# Side-chain swaps in an antibody Fv modelled against a Zwartia copper-binding protein

Target, a copper-binding protein from Zwartia: MIKLFLGMTICALSANSFAQAMAEGVVRRIDLDNNKITIRHGDIKALDMPPMTMVFVAKQPALLKSLQPGDEVEFEAFEVNGQYLVGKIKKK

Starting Fv: VH: QVQLVQSGAEVKKPGSSVKVSCKASGYTFNDNDMSWVRQAPGQGLEWIGGINPLQGKANYNAKFQGRVTITVDKSTTTAYMELSSLRSEDTAVYFCAREDHDEDDNDFDVWGQGTTVTVSS VL: DIQMTQSPSSLSASVGDRVTITCKASQSVYSQLAWYQQKPGKAPKFLIYAASSRASGVPDRFSGSGSGTDFTLTISSLQPEDFATYFCQQDIITPWTFGQGTKLEIK

Predicted starting complex, target first:
């Protein structure tokens, strides 16, 4: 698969630093009660993700306090234990 | 300036409860999560739990789930941590600490002075 | 839970020495790693965030490096006021967890 070769090549170059995945997207939904945010994001190459809409868990609840559906955002994205997390996130 | 001021030292018997307060000032209280961290004598740091003051919703380290309650009073900008069913191994200094969530990506940028809780019979 | 293991548990060094303290995570925490300094009887003091960025007011002799699972705090020229215990902490996922600490004593 082409993705596997590109992933291995990128992983080899990135293996010496677990660089943060920086992403851009549009907020679709915010669930403050469950600390979740749904984002229609572009490519997140460090996580091998094509453009899609996904649910992320915020690292801390306070990260979501000033966001609303429709916001264009830049954000850190991580994968931990099969969960997709958002770190720093700010409106563009 | 940002400041977290905690309540005074407590001496407690096993099986009792303790409630520690943490008065915040110098920033907008609802902007940052607040955590509680403890340190037994000569030991490392252990996260107990935290609270989002805006929602009033707490999350806990599973180790303490069922024995700890973390709350806030927004009108007095004060956080509270209550630990029940105290045991001798709960003897520690208890800190409140503000979580920073801005562009710095740092967790505990401001700490209270600590509250010593001693559990002895 | 992500376990954080520091090495060494304690060390002795002289003023002017270069000191290196390591921290190992049980799984990748990316660069979501902080360092704290704690003097006896005091609350921890924030030193380093994002593995390598100095907090405000922290002297240039303190530097952090690493990513993934292996991290290092370096003090390039030890000063008398650097006698303290140092803790690493992962901030990727709750529960927030700390290393057991490294006690730095001055010879």
């Amino acid at each position: 698969m082409i993705k596997l070769f590109l992933g291995m090549t990128i992983c080899a170059l990135s293996a010496n630093s677990f660089a943060q995945a920086m992403a851009e997207g549009v907020v679709r939904r915010i669930d403050l009660d469950n600390n979740k945010i749904t984002i229609r994001h572009g490519d997140i190459k460090a996580l091998d993700m094509p453009p899609m809409t996904m649910v992320f868990v915020a690292k801390q609840p306070a990260l979501l306090k000033s966001l609303q559906p429709g916001d264009e955002v830049e954000f850190e994205a991580f994968e931990v234990n099969g969960q997709y997390l958002v770190g720093k996130i700010k409106k563009k | 300036q940002v400041q977290l001021v905690q309540s005074g030292a407590e001496v407690k018997k096993p099986g009792s409860s303790v409630k520690v307060s943490c008065k915040a000032s110098g920033y907008t209280f609802n902007d940052n999560d607040m955590s509680w961290v403890r340190q037994a004598p000569g030991q490392g740091l252990e996260w107990i739990g935290g609270i989002n003051p805006l929602q009033g919703k707490a999350n806990y380290n599973a180790k303490f789930q069922g024995r700890v309650t973390i709350t806030v009073d927004k009108s007095t900008t004060t956080a509270y941590m209550e630990l029940s069913s105290l045991r001798s191994e709960d003897t520690a200094v208890y800190f409140c600490a503000r979580e920073d969530h801005d562009e710095d990506d740092n967790d505990f940028d401001v700490w209270g002075q600590g509250t010593t809780v001693t559990v002895s019979s | 839970d992500i376990q954080m293991t520091q090495s060494p548990s304690s060390l002795s060094a002289s003023v002017g020495d270069r000191v290196t303290i390591t921290c190992k995570a049980s799984q990748s925490v990316y660069s979501q790693l902080a360092w704290y300094q704690q003097k006896p009887g005091k609350a921890p003091k924030f030193l380093i965030y994002a593995a390598s960025s100095r907090a405000s007011g922290v002297p240039d002799r303190f530097s952090g490096s690493g990513s993934g699972t292996d991290f290092t705090l370096t003090i390039s020229s030890l000063q008398p006021e650097d006698f303290a215990t140092y803790f690493c902490q992962q901030d990727i996922i709750t529960p927030w967890t700390f290393g057991q600490g490294t006690k730095l004593e001055i010879k």

The prefixes H: and L: mark the binder's heavy and light chains, and unprefixed residues belong to the target. Numbering is sequential along each chain and follows no antibody scheme. Every binding outcome, like every structure, came from computation rather than measurement.

The starting site had two parts. The light chain covered the strand residues Phe78, Glu79, Val80 and Leu85 and reached the loop residues Lys59 and Asn81. The heavy chain met Pro61 in a helix and Leu32 and Asp33 in a loop. Each round was compared with the parent sequence, the best design up to that point.

## Round 1: H:E99T

H:E99T replaced a CDR-H3 glutamate that grazed Gln60. The variant fell far short of the parent sequence in predicted binding and was dropped. It had no reliable pose, and so faint an original contact did not explain the loss.

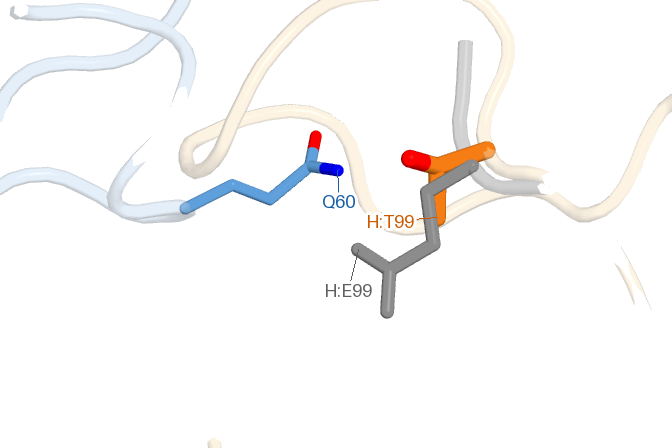
H:E99T near Gln60, overlaid on the parent pose, with the old side chain in gray, the new one in orange and target residues in blue. These views use one predicted model apiece and draw its polar contacts as dashes; only those that persist from model to model count as bonds in the text.

## Round 2: H:D105W/L:W96R

H:D105W/L:W96R altered CDR-H3 and CDR-L3 at two residues that each brushed Lys59. The pair pushed modelled binding sharply downward and was not kept. No dependable pose emerged. Removing an acid and adding an arginine near a lysine may have been electrostatically unfavorable, but neither swap was tested alone.

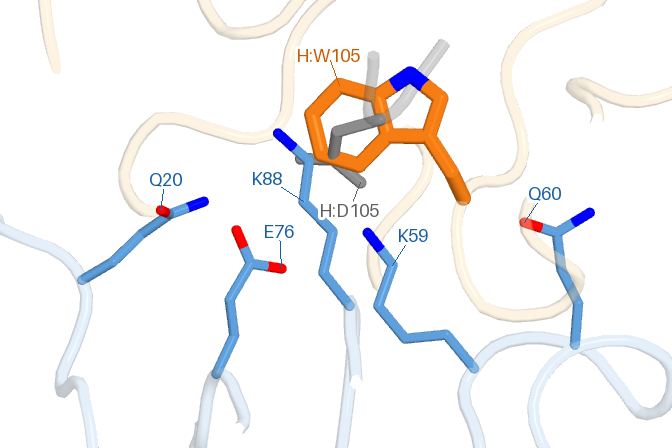
H:D105W overlaid on the parent pose, with Gln20, Lys59, Gln60, Glu76 and Lys88.

## Round 3: H:Q55H

H:Q55H replaced a CDR-H2 glutamine that rested against Leu32. With histidine, the binder was expected to bind far less avidly, so glutamine stayed. The variant could not be placed with confidence. A shorter, stiffer side chain may have fitted this loop poorly.

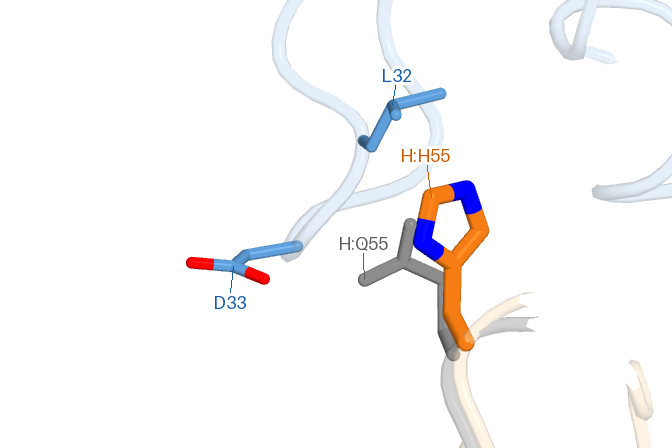
H:Q55H overlaid on the parent pose, beside Leu32 and Asp33.

## Round 4: L:Y30F

L:Y30F removed the hydroxyl from a CDR-L1 tyrosine that lay against Phe78 and hydrogen-bonded to the Glu79 backbone. Predicted affinity trailed far behind that of the parent sequence, and the swap was discarded. The pose became uncertain. Because phenylalanine retains the ring, loss of the hydrogen bond was the likely cause.

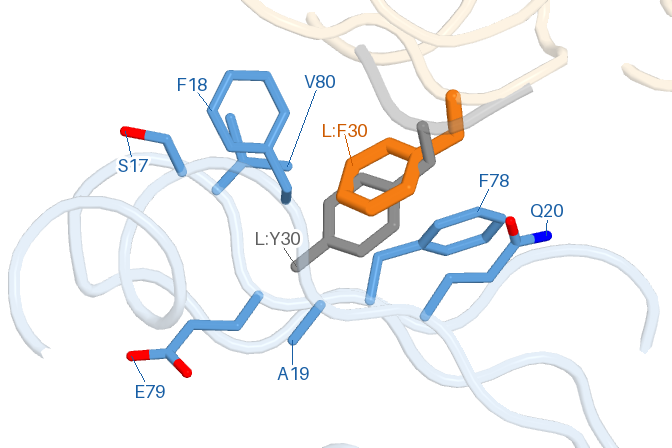
L:Y30F with target residues including Phe18, Phe78, Glu79 and Val80.

## Round 5: H:E99L

H:E99L put a hydrophobic side chain where glutamate had lightly touched Gln60. Carrying it, the binder was predicted to attach much less firmly, and the parent sequence stood. No reliable pose was found. Both threonine and leucine removed the carboxylate, which may have supported the loop's shape or the local charge balance.

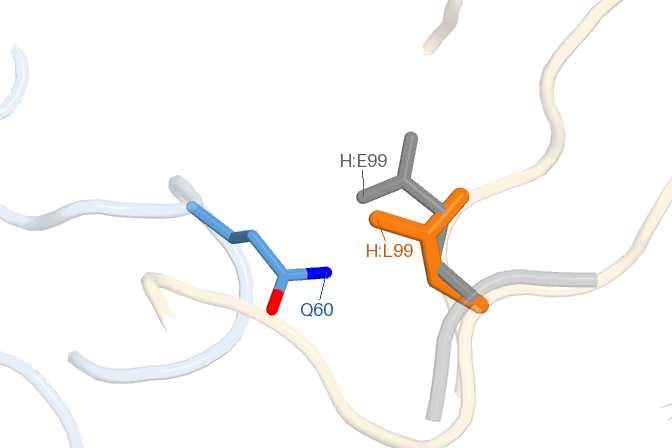
H:E99L overlaid on the parent pose, near Gln60.

## Round 6: H:H101V/H:N106G

H:H101V/H:N106G changed two CDR-H3 residues. H:His101 had skimmed Gln60 and Ala62, while H:Asn106 had no consistent target contact. The variant outperformed the parent sequence in predicted binding, and both swaps were carried forward.

H:Val101 packed against Leu63 in the helix, and H:Gly106 lightly touched Gln60. Valine may have fitted better than the bulkier histidine, or glycine may have let the loop settle. Their contributions were not separated.

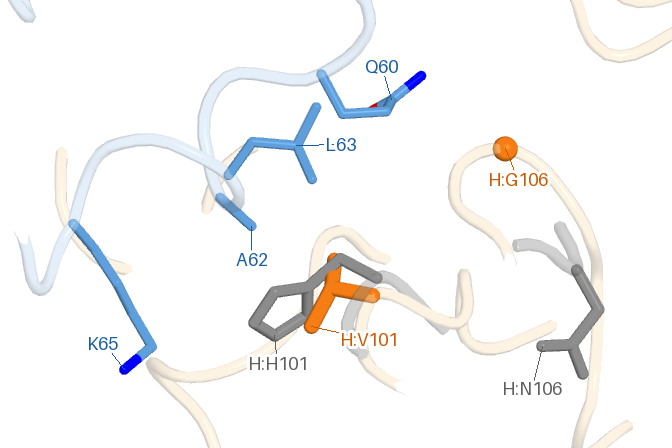
H:H101V/H:N106G with Gln60, Ala62, Leu63 and Lys65.

## Round 7: L:I92W

L:I92W enlarged a CDR-L3 isoleucine nestled among Phe78, Val80 and Leu85. The swap drove computed binding steeply downward and was dropped. It left no trustworthy pose. Although tryptophan is also hydrophobic, it was probably too large for this patch.

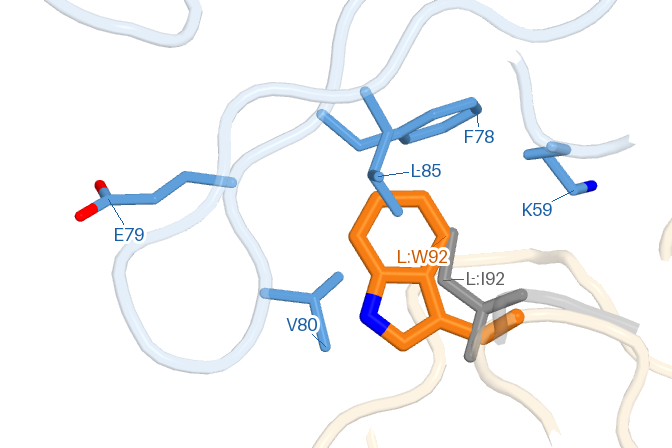
L:I92W overlaid on the parent pose, with Lys59, Phe78, Glu79, Val80 and Leu85.

## Round 8: L:Y30R

L:Y30R put arginine in place of the tyrosine contacting Phe78 and the Glu79 backbone. With this swap, the binder was expected to bind much less avidly, and tyrosine was retained. No pose was well defined. Arginine can donate hydrogen bonds, but its flexible, charged chain probably could not reproduce the ring's packing and geometry.

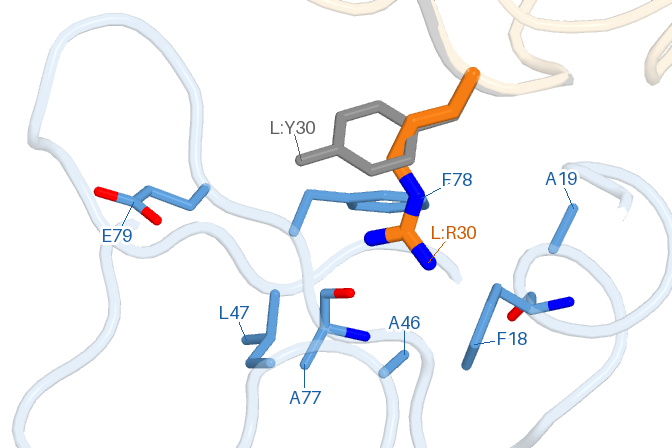
L:Y30R overlaid on the parent pose, with target residues including Leu47, Phe78 and Glu79.

## Round 9: L:Y30N

L:Y30N exchanged the same tyrosine, between Phe78 and Glu79, for a small amide. Its predicted affinity lay far below that of the parent sequence, and it was set aside. The binder again lacked a reliable placement. Together, the three replacements suggested that this position needed both an aromatic ring and a hydroxyl at its tip.

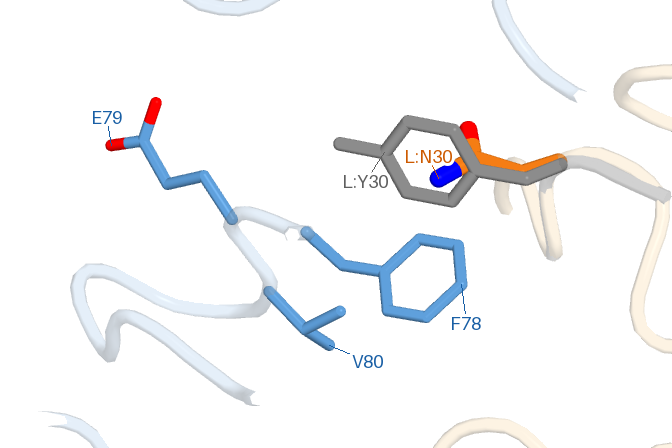
L:Y30N overlaid on the parent pose, with Phe78, Glu79 and Val80.

## Round 10: H:D102S

H:D102S removed a CDR-H3 aspartate in marginal contact with Lys88. Carrying serine, the binder was predicted to attach far less firmly, so aspartate remained. No convincing pose was obtained. Longer-range attraction to the lysine may have mattered, but the contact alone did not account for so large a drop.

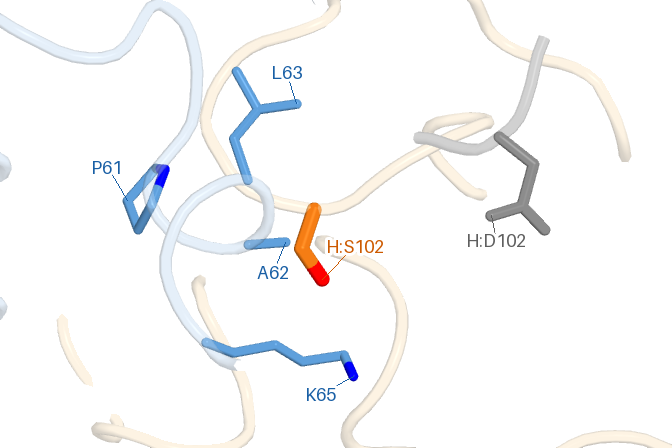
H:D102S overlaid on the parent pose, with Pro61, Ala62, Leu63 and Lys65.

## Round 11: L:D91Y

L:D91Y replaced a CDR-L3 aspartate that held Lys59 through a salt bridge and a backbone hydrogen bond. The variant greatly underperformed the parent sequence in modelled binding and was discarded. Its pose was uncertain. Tyrosine probably deprived the lysine of its counter-charge and may also have crowded it.

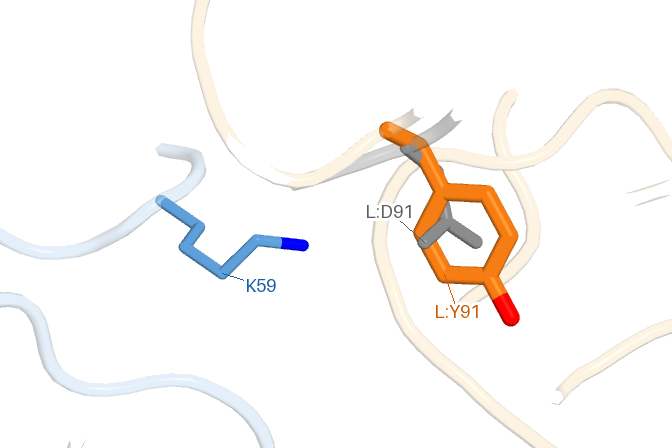
L:D91Y beside Lys59.

## Round 12: H:N52F

H:N52F replaced a CDR-H2 asparagine that sat against Pro61. The swap pushed predicted binding upward and entered the parent sequence.

H:Phe52 contacted Leu32, Pro61, Ala62 and Lys65, probably burying a nonpolar surface spanning the loop and helix. Nearby, H:Asp33 gained packing against Gln60, and H:Gln55 moved its packing from Leu32 to Pro61. H:Gln55 also gained a hydrogen bond to the backbone of target Asp33, while H:Lys57 lost one. A salt bridge between H:Asp31 and Lys65 disappeared as well.

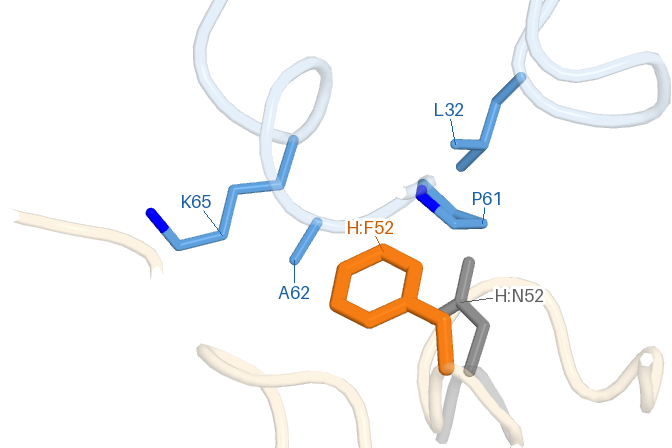
H:N52F with Leu32, Pro61, Ala62 and Lys65.

## Round 13: H:D33V

H:D33V changed a CDR-H1 aspartate that leaned on Gln60 and hydrogen-bonded to the Ala62 backbone. With valine, the binder was expected to bind more avidly, and the swap was kept.

H:Val33 packed against Pro61, and H:Val101 gained contact with Gln60. H:Gln55 left Pro61, and H:Gly106 lost a backbone hydrogen bond to Gln60. A small nonpolar group probably suited the proline ring better than a carboxylate, which is costly to remove from water.

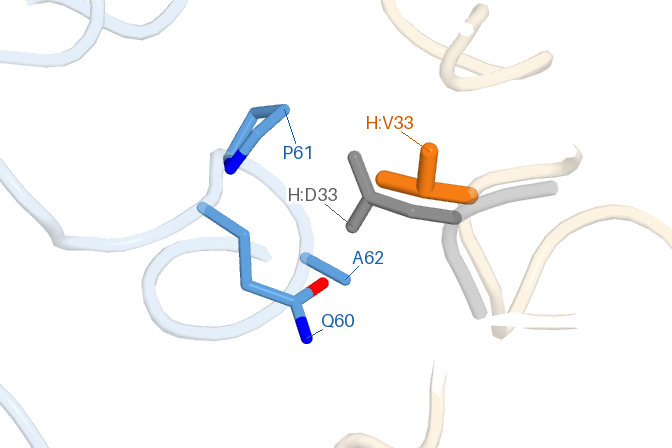
H:D33V with Gln60, Pro61 and Ala62.

## Round 14: H:V101D

H:V101D introduced a charge where valine touched Gln60, Ala62 and Leu63. Predicted affinity roughly equalled that of the parent sequence, which kept valine.

H:Asp101 formed a salt bridge with Lys65, H:Asp31 gained a backbone hydrogen bond to that lysine, and H:Gln55 returned to Pro61. These contacts apparently offset the lost packing, suggesting that the position did not have to be hydrophobic.

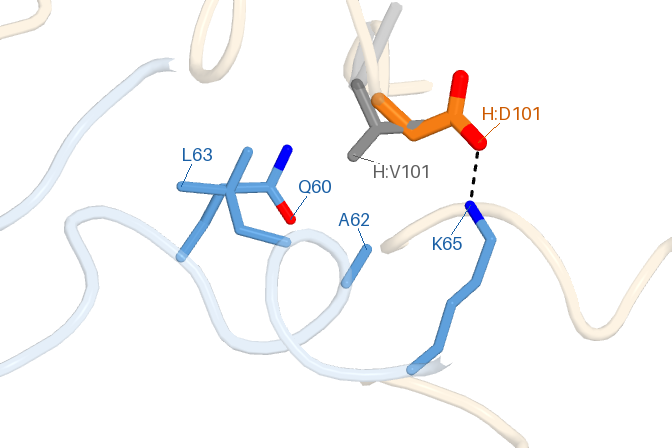
H:V101D with Gln60, Ala62, Leu63 and Lys65.

## Round 15: H:Q55Y/L:D91N

H:Q55Y/L:D91N replaced the glutamine hydrogen-bonded to the target backbone at Leu32 and Asp33, together with the aspartate paired with Lys59. Carrying both swaps, the binder was predicted to attach much less firmly, and neither was kept.

The pose shifted, and neither new residue made a lasting target contact. Either swap could have been responsible, since other changes at each position had lowered predicted binding in rounds 3 and 11.

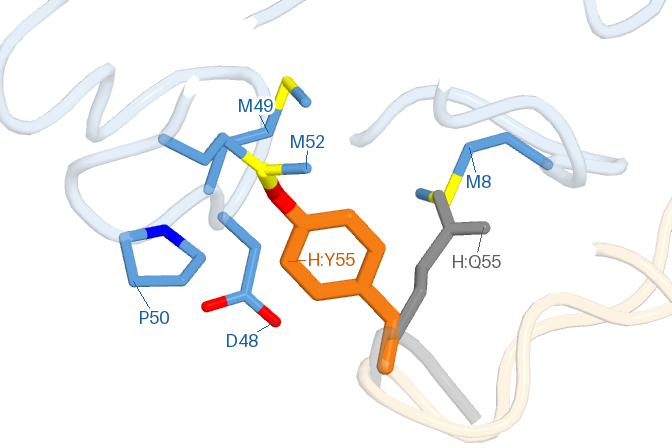
H:Q55Y with the parent binder overlaid on the new pose, alongside Met8, Asp48, Met49, Pro50 and Met52.

## Round 16: H:F52V

H:F52V shrank the side chain spanning Leu32, Pro61, Ala62 and Lys65. The variant fell far below the parent sequence in predicted binding, and phenylalanine stayed.

H:Val52 reached only Pro61 and Ala62. H:Gln55 lost its hydrogen bonds to the target loop, and H:Asp100 lost its backbone hydrogen bond to Gln60, although H:Glu99 gained a bond to that residue. Hydrophobicity alone thus seemed insufficient without the ring's reach.

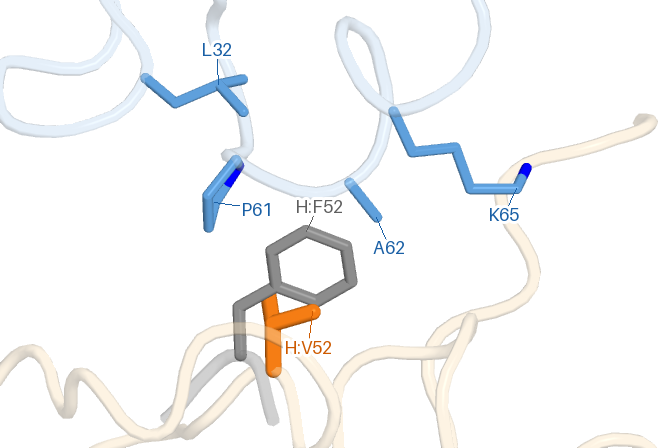
H:F52V with Leu32, Pro61, Ala62 and Lys65.

## Final design and target preferences

The best design came from round 13 and carried H:D33V/H:N52F/H:H101V/H:N106G. Its predicted binding was far better than that of the starting Fv, and its interface was modelled with confidence.

Final Fv: VH: QVQLVQSGAEVKKPGSSVKVSCKASGYTFNDNVMSWVRQAPGQGLEWIGGIFPLQGKANYNAKFQGRVTITVDKSTTTAYMELSSLRSEDTAVYFCAREDVDEDDGDFDVWGQGTTVTVSS VL: DIQMTQSPSSLSASVGDRVTITCKASQSVYSQLAWYQQKPGKAPKFLIYAASSRASGVPDRFSGSGSGTDFTLTISSLQPEDFATYFCQQDIITPWTFGQGTKLEIK

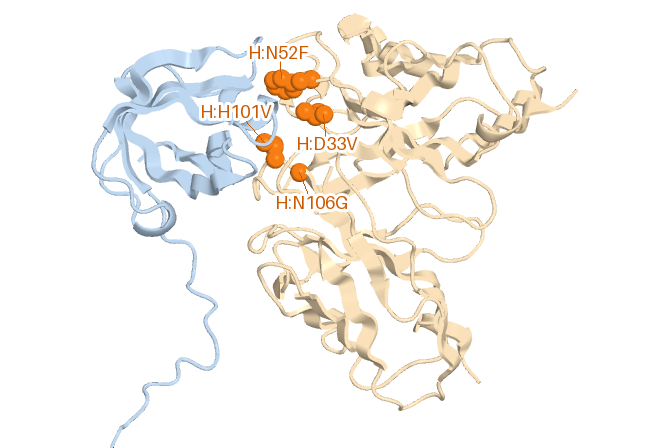
The final complex, with the target in pale blue, the binder in pale orange and side chains that differ from the start as orange spheres.

Around Pro61, the predictions favored nonpolar coverage, with a large ring at H:52 and a small hydrophobic residue at H:33. Glutamine was preferred at H:55, where it bonded to the neighboring loop's backbone. With glycine at H:106, position H:101 accepted either valine against Leu63 or aspartate paired with Lys65.

On the light chain, they favored tyrosine at L:30 for Phe78 and the Glu79 backbone, an acid at L:91 for Lys59, and an aliphatic residue of isoleucine's size at L:92 for Phe78, Val80 and Leu85.

They disfavored losing the L:Tyr30 hydroxyl, crowding L:92, shrinking H:Phe52, putting a ring at H:55 and removing the counter-charge to Lys59. They also argued against replacing H:Glu99 or H:Asp102, acids that mattered despite making little direct contact with the target.